Variants of an antibody Fv against a RelE/ParE family toxin

The target is a bacterial RelE/ParE family toxin from a type II toxin-antitoxin system: MKVLWHGEARAEANAATAFYNEKQPGLAQRFLDDLEEALRRIRRHPQAYRQMDGEIRKCRVAHFPYGVIYRVRPDFIEVIAVMHLRRSPGYWEQRA

The starting antibody Fv, numbered sequentially along each chain, is: VH: QITLKESGPTLVKPTQTLTLTCTFSGFSLSTQDVEVSWIRQPPGKALEWLASINDEYQKVYNPSLKSRLTVTKDTSKNQVVLTMTNMDPVDTATYYCAREIDGTLAYWGQGTLVTVSS VL: DIQMTQSPSSLSTSVGDRVTITCRASQDITDMLAWYQQKPGKAPKLLIYDASKLQSGVASRFSGSGSGTDFTFTISSLQPEDVATYFCQQTFLKPYTFGQGTKLEIK

A model of the two together, with the target as the first chain:
Amino acid sequence: MKVLWHGEARAEANAATAFYNEKQPGLAQRFLDDLEEALRRIRRHPQAYRQMDGEIRKCRVAHFPYGVIYRVRPDFIEVIAVMHLRRSPGYWEQRA
Amino acid sequence: QITLKESGPTLVKPTQTLTLTCTFSGFSLSTQDVEVSWIRQPPGKALEWLASINDEYQKVYNPSLKSRLTVTKDTSKNQVVLTMTNMDPVDTATYYCAREIDGTLAYWGQGTLVTVSS
Amino acid sequence: DIQMTQSPSSLSTSVGDRVTITCRASQDITDMLAWYQQKPGKAPKLLIYDASKLQSGVASRFSGSGSGTDFTFTISSLQPEDVATYFCQQTFLKPYTFGQGTKLEIK
């Protein structure tokens, strides 16, 4: 099952990567590895993670205070946001 | 009110496996998104985070201990279980479970002292 | 791992005095820091989260400030029931790590 990204979700992932690159050598790569693992788990078990609102689900980026906000469509997984957990829930609702 | 209670043996021998259970009251693990952490505190020493579990697919372990730790969630019993293998006297500590909210440990169990001794 | 260095290790002062405890992180953790109170034989109690936000039900004499690497916890007027050990915790990155604690006593 393929994964399609909202442009704003990809921008959020890129911004988080840049942020961690400034904080510590190697931290950006650790973030990317955990993000990729989260996406891999979503592809294997699309409906395993907690529903937030309607069909919208969240999978934690393991060691980091981020979650992948996604929805399962008939033929693909839609990545709506890569959200820092301290942000207000639902700011991404207009993307859905 | 939300409460957590640790249960398990208070004395184990070196090399044995420790199994601790955290039982929740005041809400249901099957209907709420609850992240649970295990933390220990050796007598007179700092707290050490051991593991967190969100669900059966999202578990994170302290890297220094991850080969010895397993955490599971049993929603039907409203419980989270920690298993720690190959216990050693240096593992003597009070073990806590806590509800984690964005990394902050807002609700703690009372703790259980586990002594590892011959 | 992010190291948390807390000072002083112990402090003895009088009822009514202002108490200040500091915590330093080995790297920038933004404001992702919590403060806990622990009395002998009891579990820690959350007082402050996100460096400066007071947990519900916690007395207003407790406060926190800071961001980045340097953080301060303050008791504005020490009360007898505040005798405890105080810990900081970074909430920025797993593994979570804690300061070694500050034992607060009354003269």

All structures and outcomes that follow are computed predictions, and none has been checked by measurement.

The first mutant is light Asp31→Asn. In the starting design, which serves as the reference unless a mutant surpasses it, this aspartate forms a salt bridge with target Arg86. Predicted affinity is essentially unchanged, and the aspartate stays. Asparagine has a similar shape but no charge, and it makes no lasting contact with the target, suggesting that this salt bridge contributes little on balance.

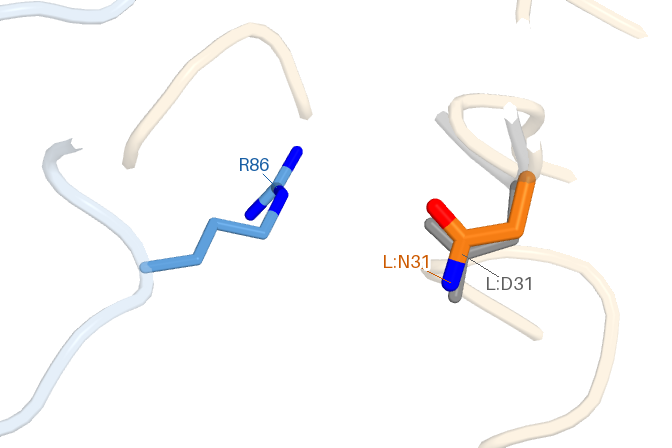
Light Asp31→Asn beside target Arg86, with the old side chain in gray, the new one in orange and the target in blue. The close-ups each come from a single predicted structure, whose polar contacts are dashed; only those that persist from model to model count as bonds in the text.

Light Lys94→Gln replaces a residue that rests against target His63, shares a backbone-to-backbone hydrogen bond with it, and lies near the like charge of target Arg60. The mutant scores below the reference. Its binding geometry is uncertain, so the cause is unclear, but lysine's fit against the histidine may be worth more than any relief from repulsion.

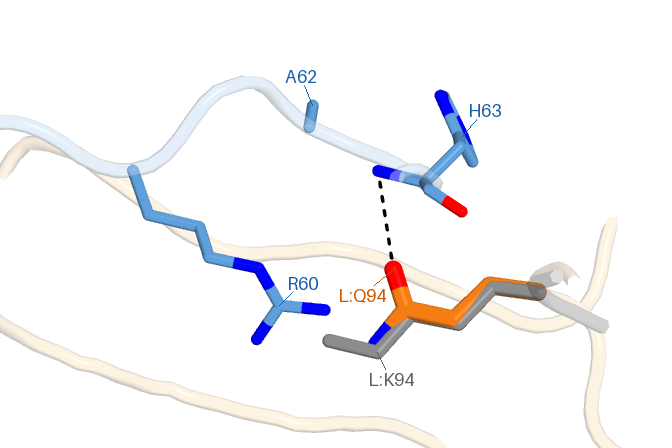
Light Lys94→Gln with target Arg60, Ala62 and His63.

Heavy Thr31→Asn alters a residue in CDR-H1, the first heavy-chain binding loop, that only grazes target Arg50. Predicted affinity decreases. The mutant cannot be placed reliably on the target, and so faint an original contact does not explain the loss.

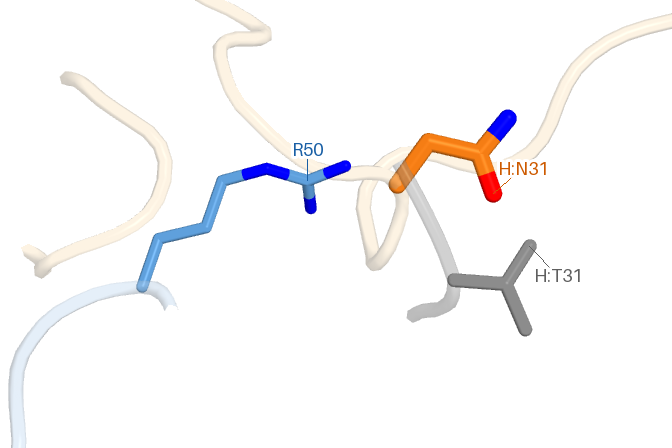
Heavy Thr31→Asn, superimposed on the reference pose, near target Arg50.

In CDR-L3, light Leu93→Gln exchanges a leucine that packs against target His63 and Phe64. This mutant comes out far behind in the prediction, with no dependable bound structure. Leucine offers these rings a nonpolar surface, whereas an amide would probably have to shed water without finding hydrogen bonds in return.

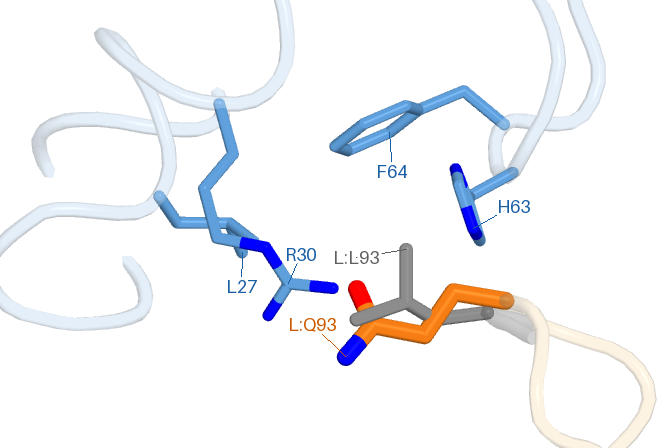
Light Leu93→Gln, overlaid on the reference pose, among target Leu27, Arg30, His63 and Phe64.

Light Thr30→Asp puts a charge in CDR-L1, where threonine lies against target Phe19. The mutation is expected to reduce affinity. The new contacts are unresolved, though a carboxylate, which favors water, is plausibly a poor neighbor for a phenyl ring.

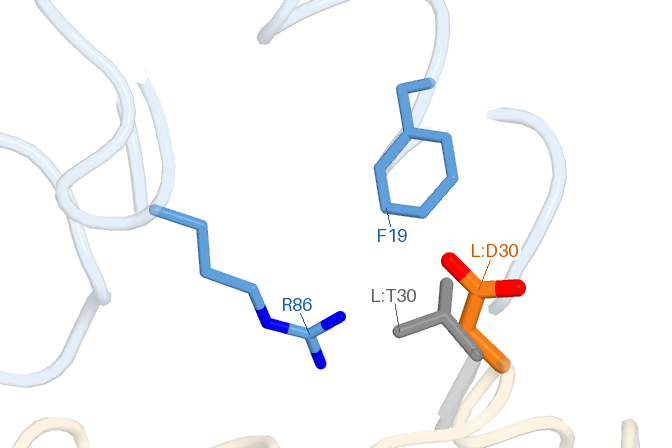
Light Thr30→Asp with target Phe19 and Arg86.

At the same position, light Thr30→Leu swaps the threonine touching target Phe19 for a larger, wholly nonpolar side chain. The mutant underperforms in silico and yields no clear binding mode. Since both aspartate and leucine fall short, polarity alone is an unlikely explanation, and the space available may also matter.

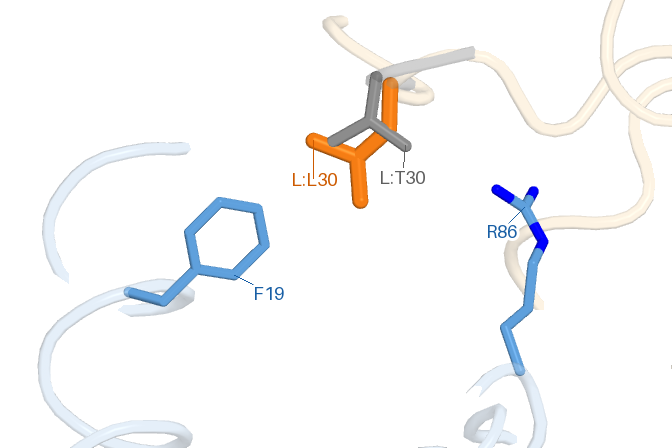
Light Thr30→Leu alongside target Phe19 and Arg86.

Light Phe92→Trp enlarges the CDR-L3 ring that meets target Phe19 and Tyr20. Predicted affinity falls. How the mutant would sit on the target is uncertain, but the broader indole may not fit where phenylalanine does. Keeping a residue aromatic does not necessarily preserve its packing.

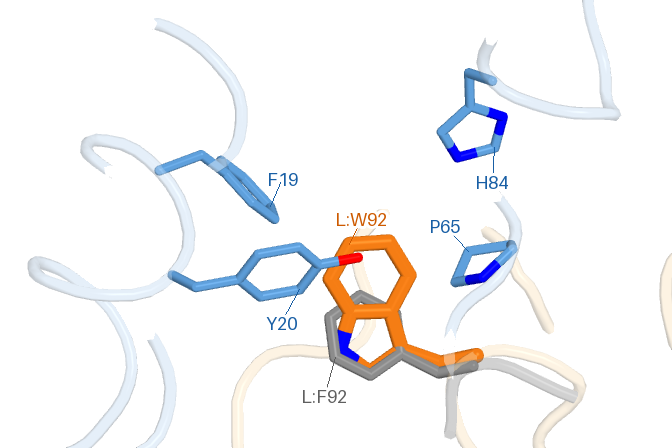
Light Phe92→Trp amid target Phe19, Tyr20, Pro65 and His84.

Heavy Asp55→Glu adds one methylene group to a CDR-H2 side chain that leans on target Tyr49. The mutant comes out behind in the prediction, without a well-defined complex. Because the charge is the same, the extra length or flexibility is the likelier cause.

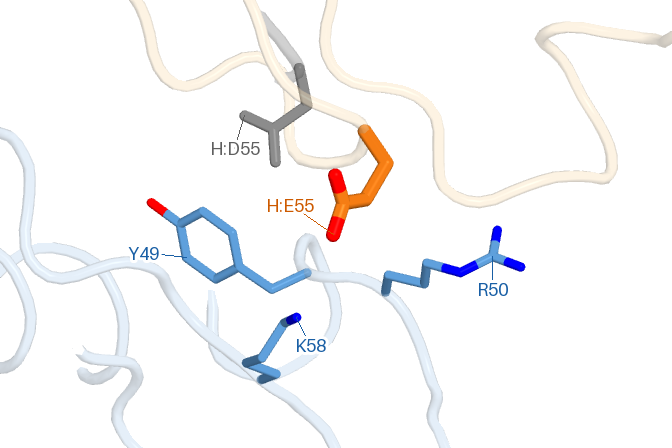
Heavy Asp55→Glu, placed on the reference pose, with target Tyr49, Arg50 and Lys58.

Farther along that loop, heavy Val60→Ser replaces a valine in contact with target Ala62 and His63. The result scores below the reference. No trustworthy arrangement of the partners emerges, but the smaller, polar serine presumably gives up the close packing that valine's methyl groups provide.

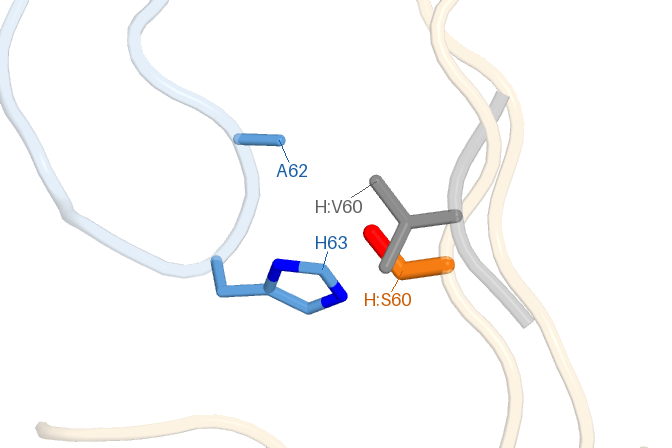
Heavy Val60→Ser next to target Ala62 and His63.

In CDR-H3, heavy Asp102→Phe substitutes an aromatic ring for an acid that sits against target Leu85. The mutant scores about level with the reference, so the aspartate is retained. Phenylalanine touches the same leucine, while contacts shift in CDR-H2: heavy Glu56 takes over from heavy Asp55 against target Tyr49, and heavy Tyr57 loses both its backbone hydrogen bond to target Arg41 and its packing with target His45. Any benefit from pairing two nonpolar side chains may be offset by these changes.

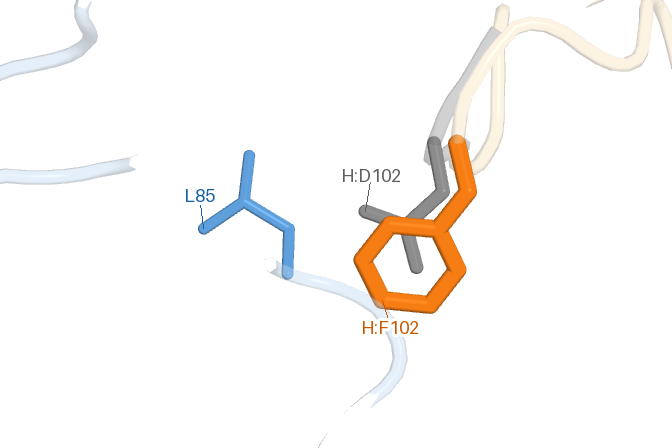
Heavy Asp102→Phe beside target Leu85.

Light Leu93→Glu returns to the leucine against target His63 and Phe64, this time with an acid. Predicted affinity decreases sharply, and the new contacts cannot be assigned. Glutamine and glutamate both incur large losses, which points to their shared polarity and shape more than to charge. This patch appears to need a hydrophobic partner.

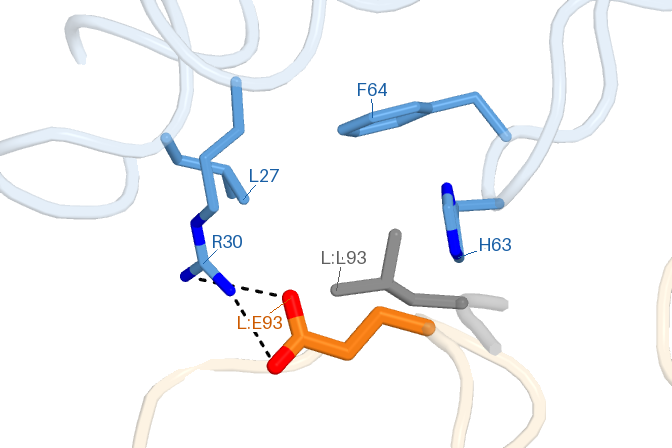
Light Leu93→Glu with target Leu27, Arg30, His63 and Phe64.

Heavy Tyr57→Lys changes a CDR-H2 residue that packs against target His45, Ala48 and Tyr49 and has a backbone hydrogen bond with target Arg41. The mutant underperforms in silico. Its placement is in doubt, but a flexible chain probably covers this surface less well than a flat ring, and its positive charge may be unwelcome near the arginine.

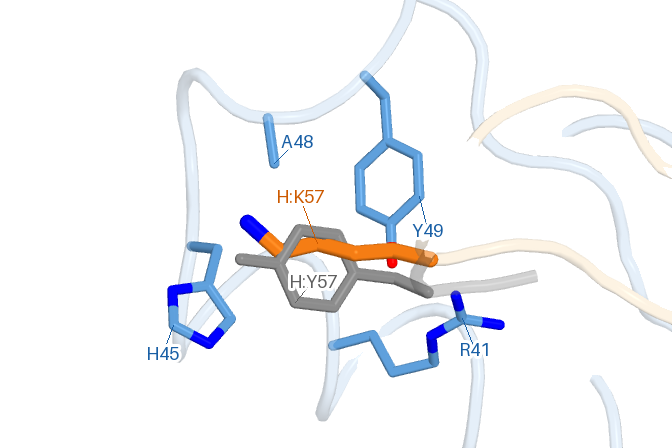
Heavy Tyr57→Lys among target Arg41, His45, Ala48 and Tyr49.

Heavy Val60→Tyr puts a large ring in place of the valine that meets target Ala62 and His63. This mutation is expected to reduce affinity greatly. The modelled complex is too uncertain to show why, although crowding is a reasonable guess. Taken with the serine mutant, the result suggests a snug site that suits a compact nonpolar residue and tolerates added bulk especially poorly.

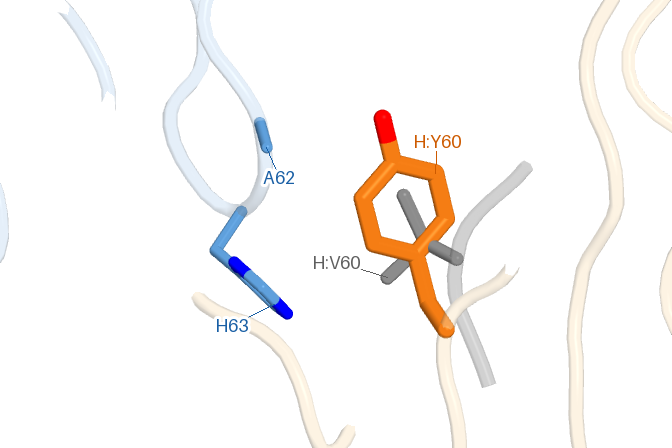
Heavy Val60→Tyr with target Ala62 and His63.

Heavy Glu35→Tyr exchanges the CDR-H1 glutamate that forms a salt bridge with target Arg60. The mutant scores below the reference, and its orientation on the target is unsettled. A neutral tyrosine cannot balance the arginine's charge, so loss of the ion pair is a likely cause, perhaps compounded by the size of the ring.

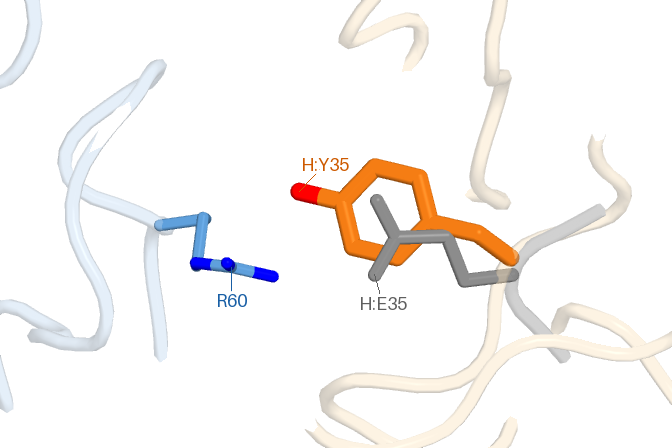
Heavy Glu35→Tyr, superimposed on the reference pose, near target Arg60.

Heavy Gln58→Leu alters a CDR-H2 glutamine that lies against target Tyr49, Cys59 and Arg60 and hydrogen-bonds to the backbone of that arginine. The mutant comes out far ahead in the prediction and becomes the new reference. Leucine packs against target Arg41, Arg60 and Ala62. Its side chain cannot make the hydrogen bond, and other contacts disappear too: heavy Asp33 stops packing with target Arg50, and heavy Tyr57 gives up its contact with target Tyr49 and its backbone hydrogen bond to target Arg41. The likely explanation is that the alanine and the hydrocarbon stems of the two arginines form a nonpolar seat that suits leucine well enough to outweigh these losses. Even a charged residue can offer a hydrophobic surface along its length.

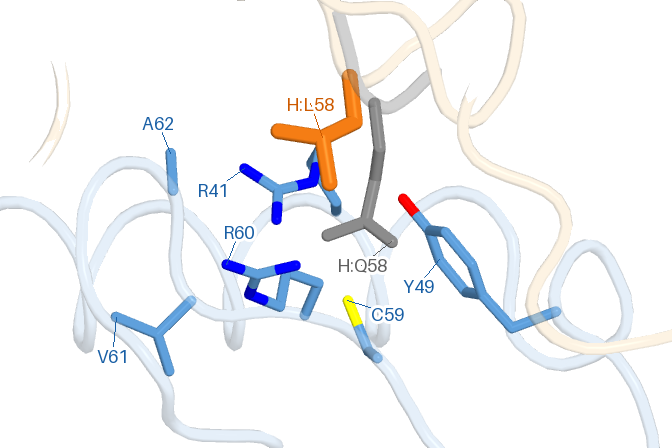
Heavy Gln58→Leu amid target Arg41, Tyr49, Cys59, Arg60, Val61 and Ala62.

With heavy Leu58 in place, light Lys94→Trp changes the lysine that packs against target His63, bonds to it backbone to backbone, and lies close to target Arg60. Predicted affinity drops steeply, and the lysine is kept. There is no reliable structure for the mutant, but the rigid indole may disturb the backbone pairing. Both glutamine and tryptophan remove the like charge and both fall behind, so an apparent repulsion is not sufficient grounds for replacing a residue.

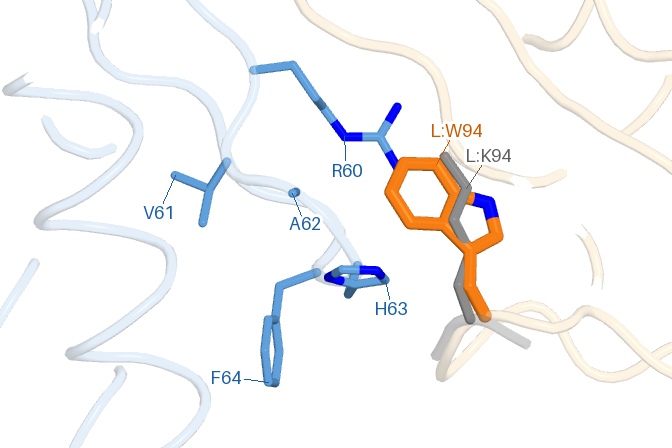
Light Lys94→Trp with target Arg60, Val61, Ala62, His63 and Phe64.

Light Met32→Glu introduces an acid into CDR-L1, where the methionine of the current reference touches target Pro65 and His84. The mutant outperforms the reference in silico, and the mutation is carried forward with heavy Leu58. Glutamate hydrogen-bonds to target His84 and lies along target Arg86, forming a salt bridge with it. Elsewhere, heavy Asp102 gains a backbone hydrogen bond to target Arg86, light Gln27 a hydrogen bond to target Gln24, and light Phe92 a contact with target Lys23. Glutamate probably helps because it has much of methionine's reach while ending in a group that complements both histidine and arginine.

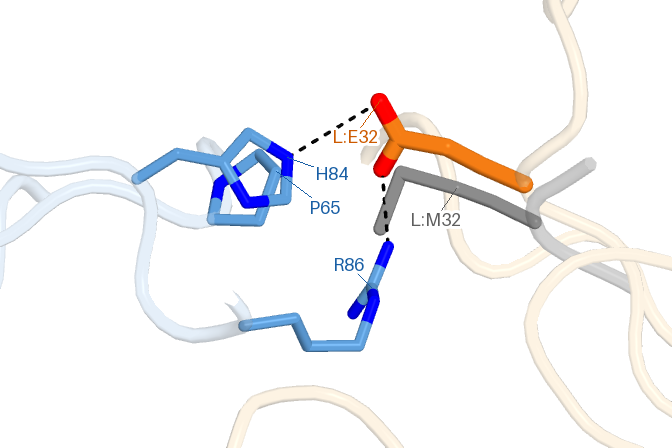
Light Met32→Glu beside target Pro65, His84 and Arg86.

Light Thr30→Ala trims the threonine resting on target Phe19 to a single methyl group. Predicted affinity increases, making this mutant the reference. Alanine keeps the contact with the ring, and across the interface heavy Val60 regains a contact with target Ala62. Considered with the aspartate and leucine mutants, which were made in the starting design, this suggests a tight space best filled by a side chain that is both small and nonpolar.

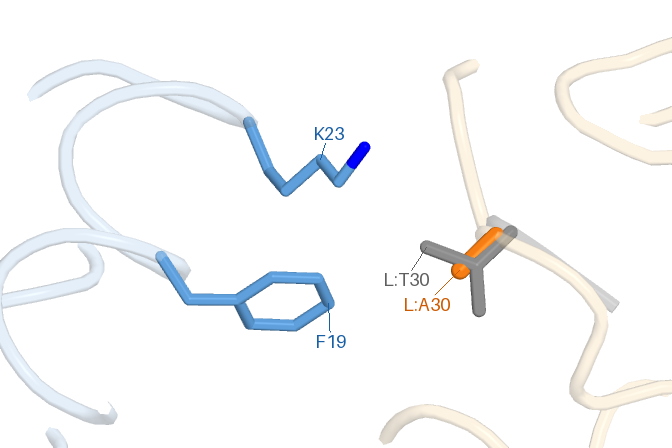
Light Thr30→Ala with target Phe19 and Lys23.

The best design of the series is heavy Gln58→Leu + light Met32→Glu + light Thr30→Ala. It scores far above the starting design, and its interface is predicted with confidence.

Its sequence is: VH: QITLKESGPTLVKPTQTLTLTCTFSGFSLSTQDVEVSWIRQPPGKALEWLASINDEYLKVYNPSLKSRLTVTKDTSKNQVVLTMTNMDPVDTATYYCAREIDGTLAYWGQGTLVTVSS VL: DIQMTQSPSSLSTSVGDRVTITCRASQDIADELAWYQQKPGKAPKLLIYDASKLQSGVASRFSGSGSGTDFTFTISSLQPEDVATYFCQQTFLKPYTFGQGTKLEIK

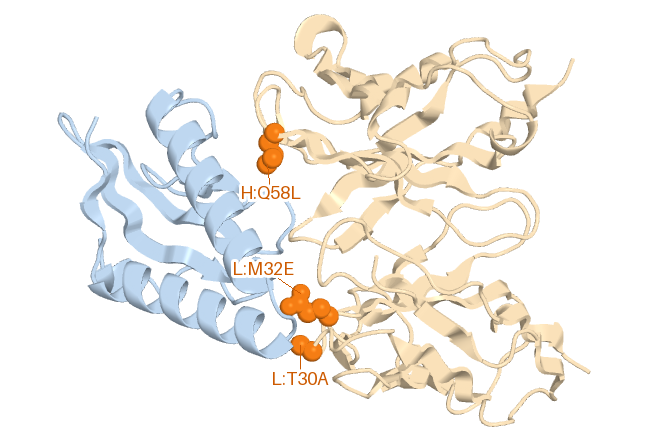
The whole final complex, with the target in pale blue, the Fv in pale orange and the side chains that differ from the start as orange spheres.

Against this target, the predictions favor closely fitted nonpolar side chains at a handful of positions. In the heavy chain these are leucine at 58, against target Arg41, Arg60 and Ala62, and a compact valine at 60, against target Ala62 and His63, with the ring of heavy Tyr57 covering target His45 and Ala48. In the light chain they are a small alanine at 30 and phenylalanine at 92, both on target Phe19, and leucine at 93, against target Leu27, His63 and Phe64.

The predictions also favor acids within reach of the target's basic groups. Light Glu32 and Asp50 pair with target Arg86, and heavy Glu35 and Glu100 with target Arg60, although light Asp50 and heavy Glu100 were not varied. Placement seems to matter, since the charge at light 31 or heavy 102 can be removed with little predicted effect. The short aspartate at heavy 55, the threonine at heavy 31 and the lysine at light 94 are best left as they are. The changes to avoid are polar residues at light 93, added bulk at heavy 60 and at light 30, 92 and 94, serine at heavy 60, an acid at light 30, lysine at heavy 57 and tyrosine in place of the acid at heavy 35.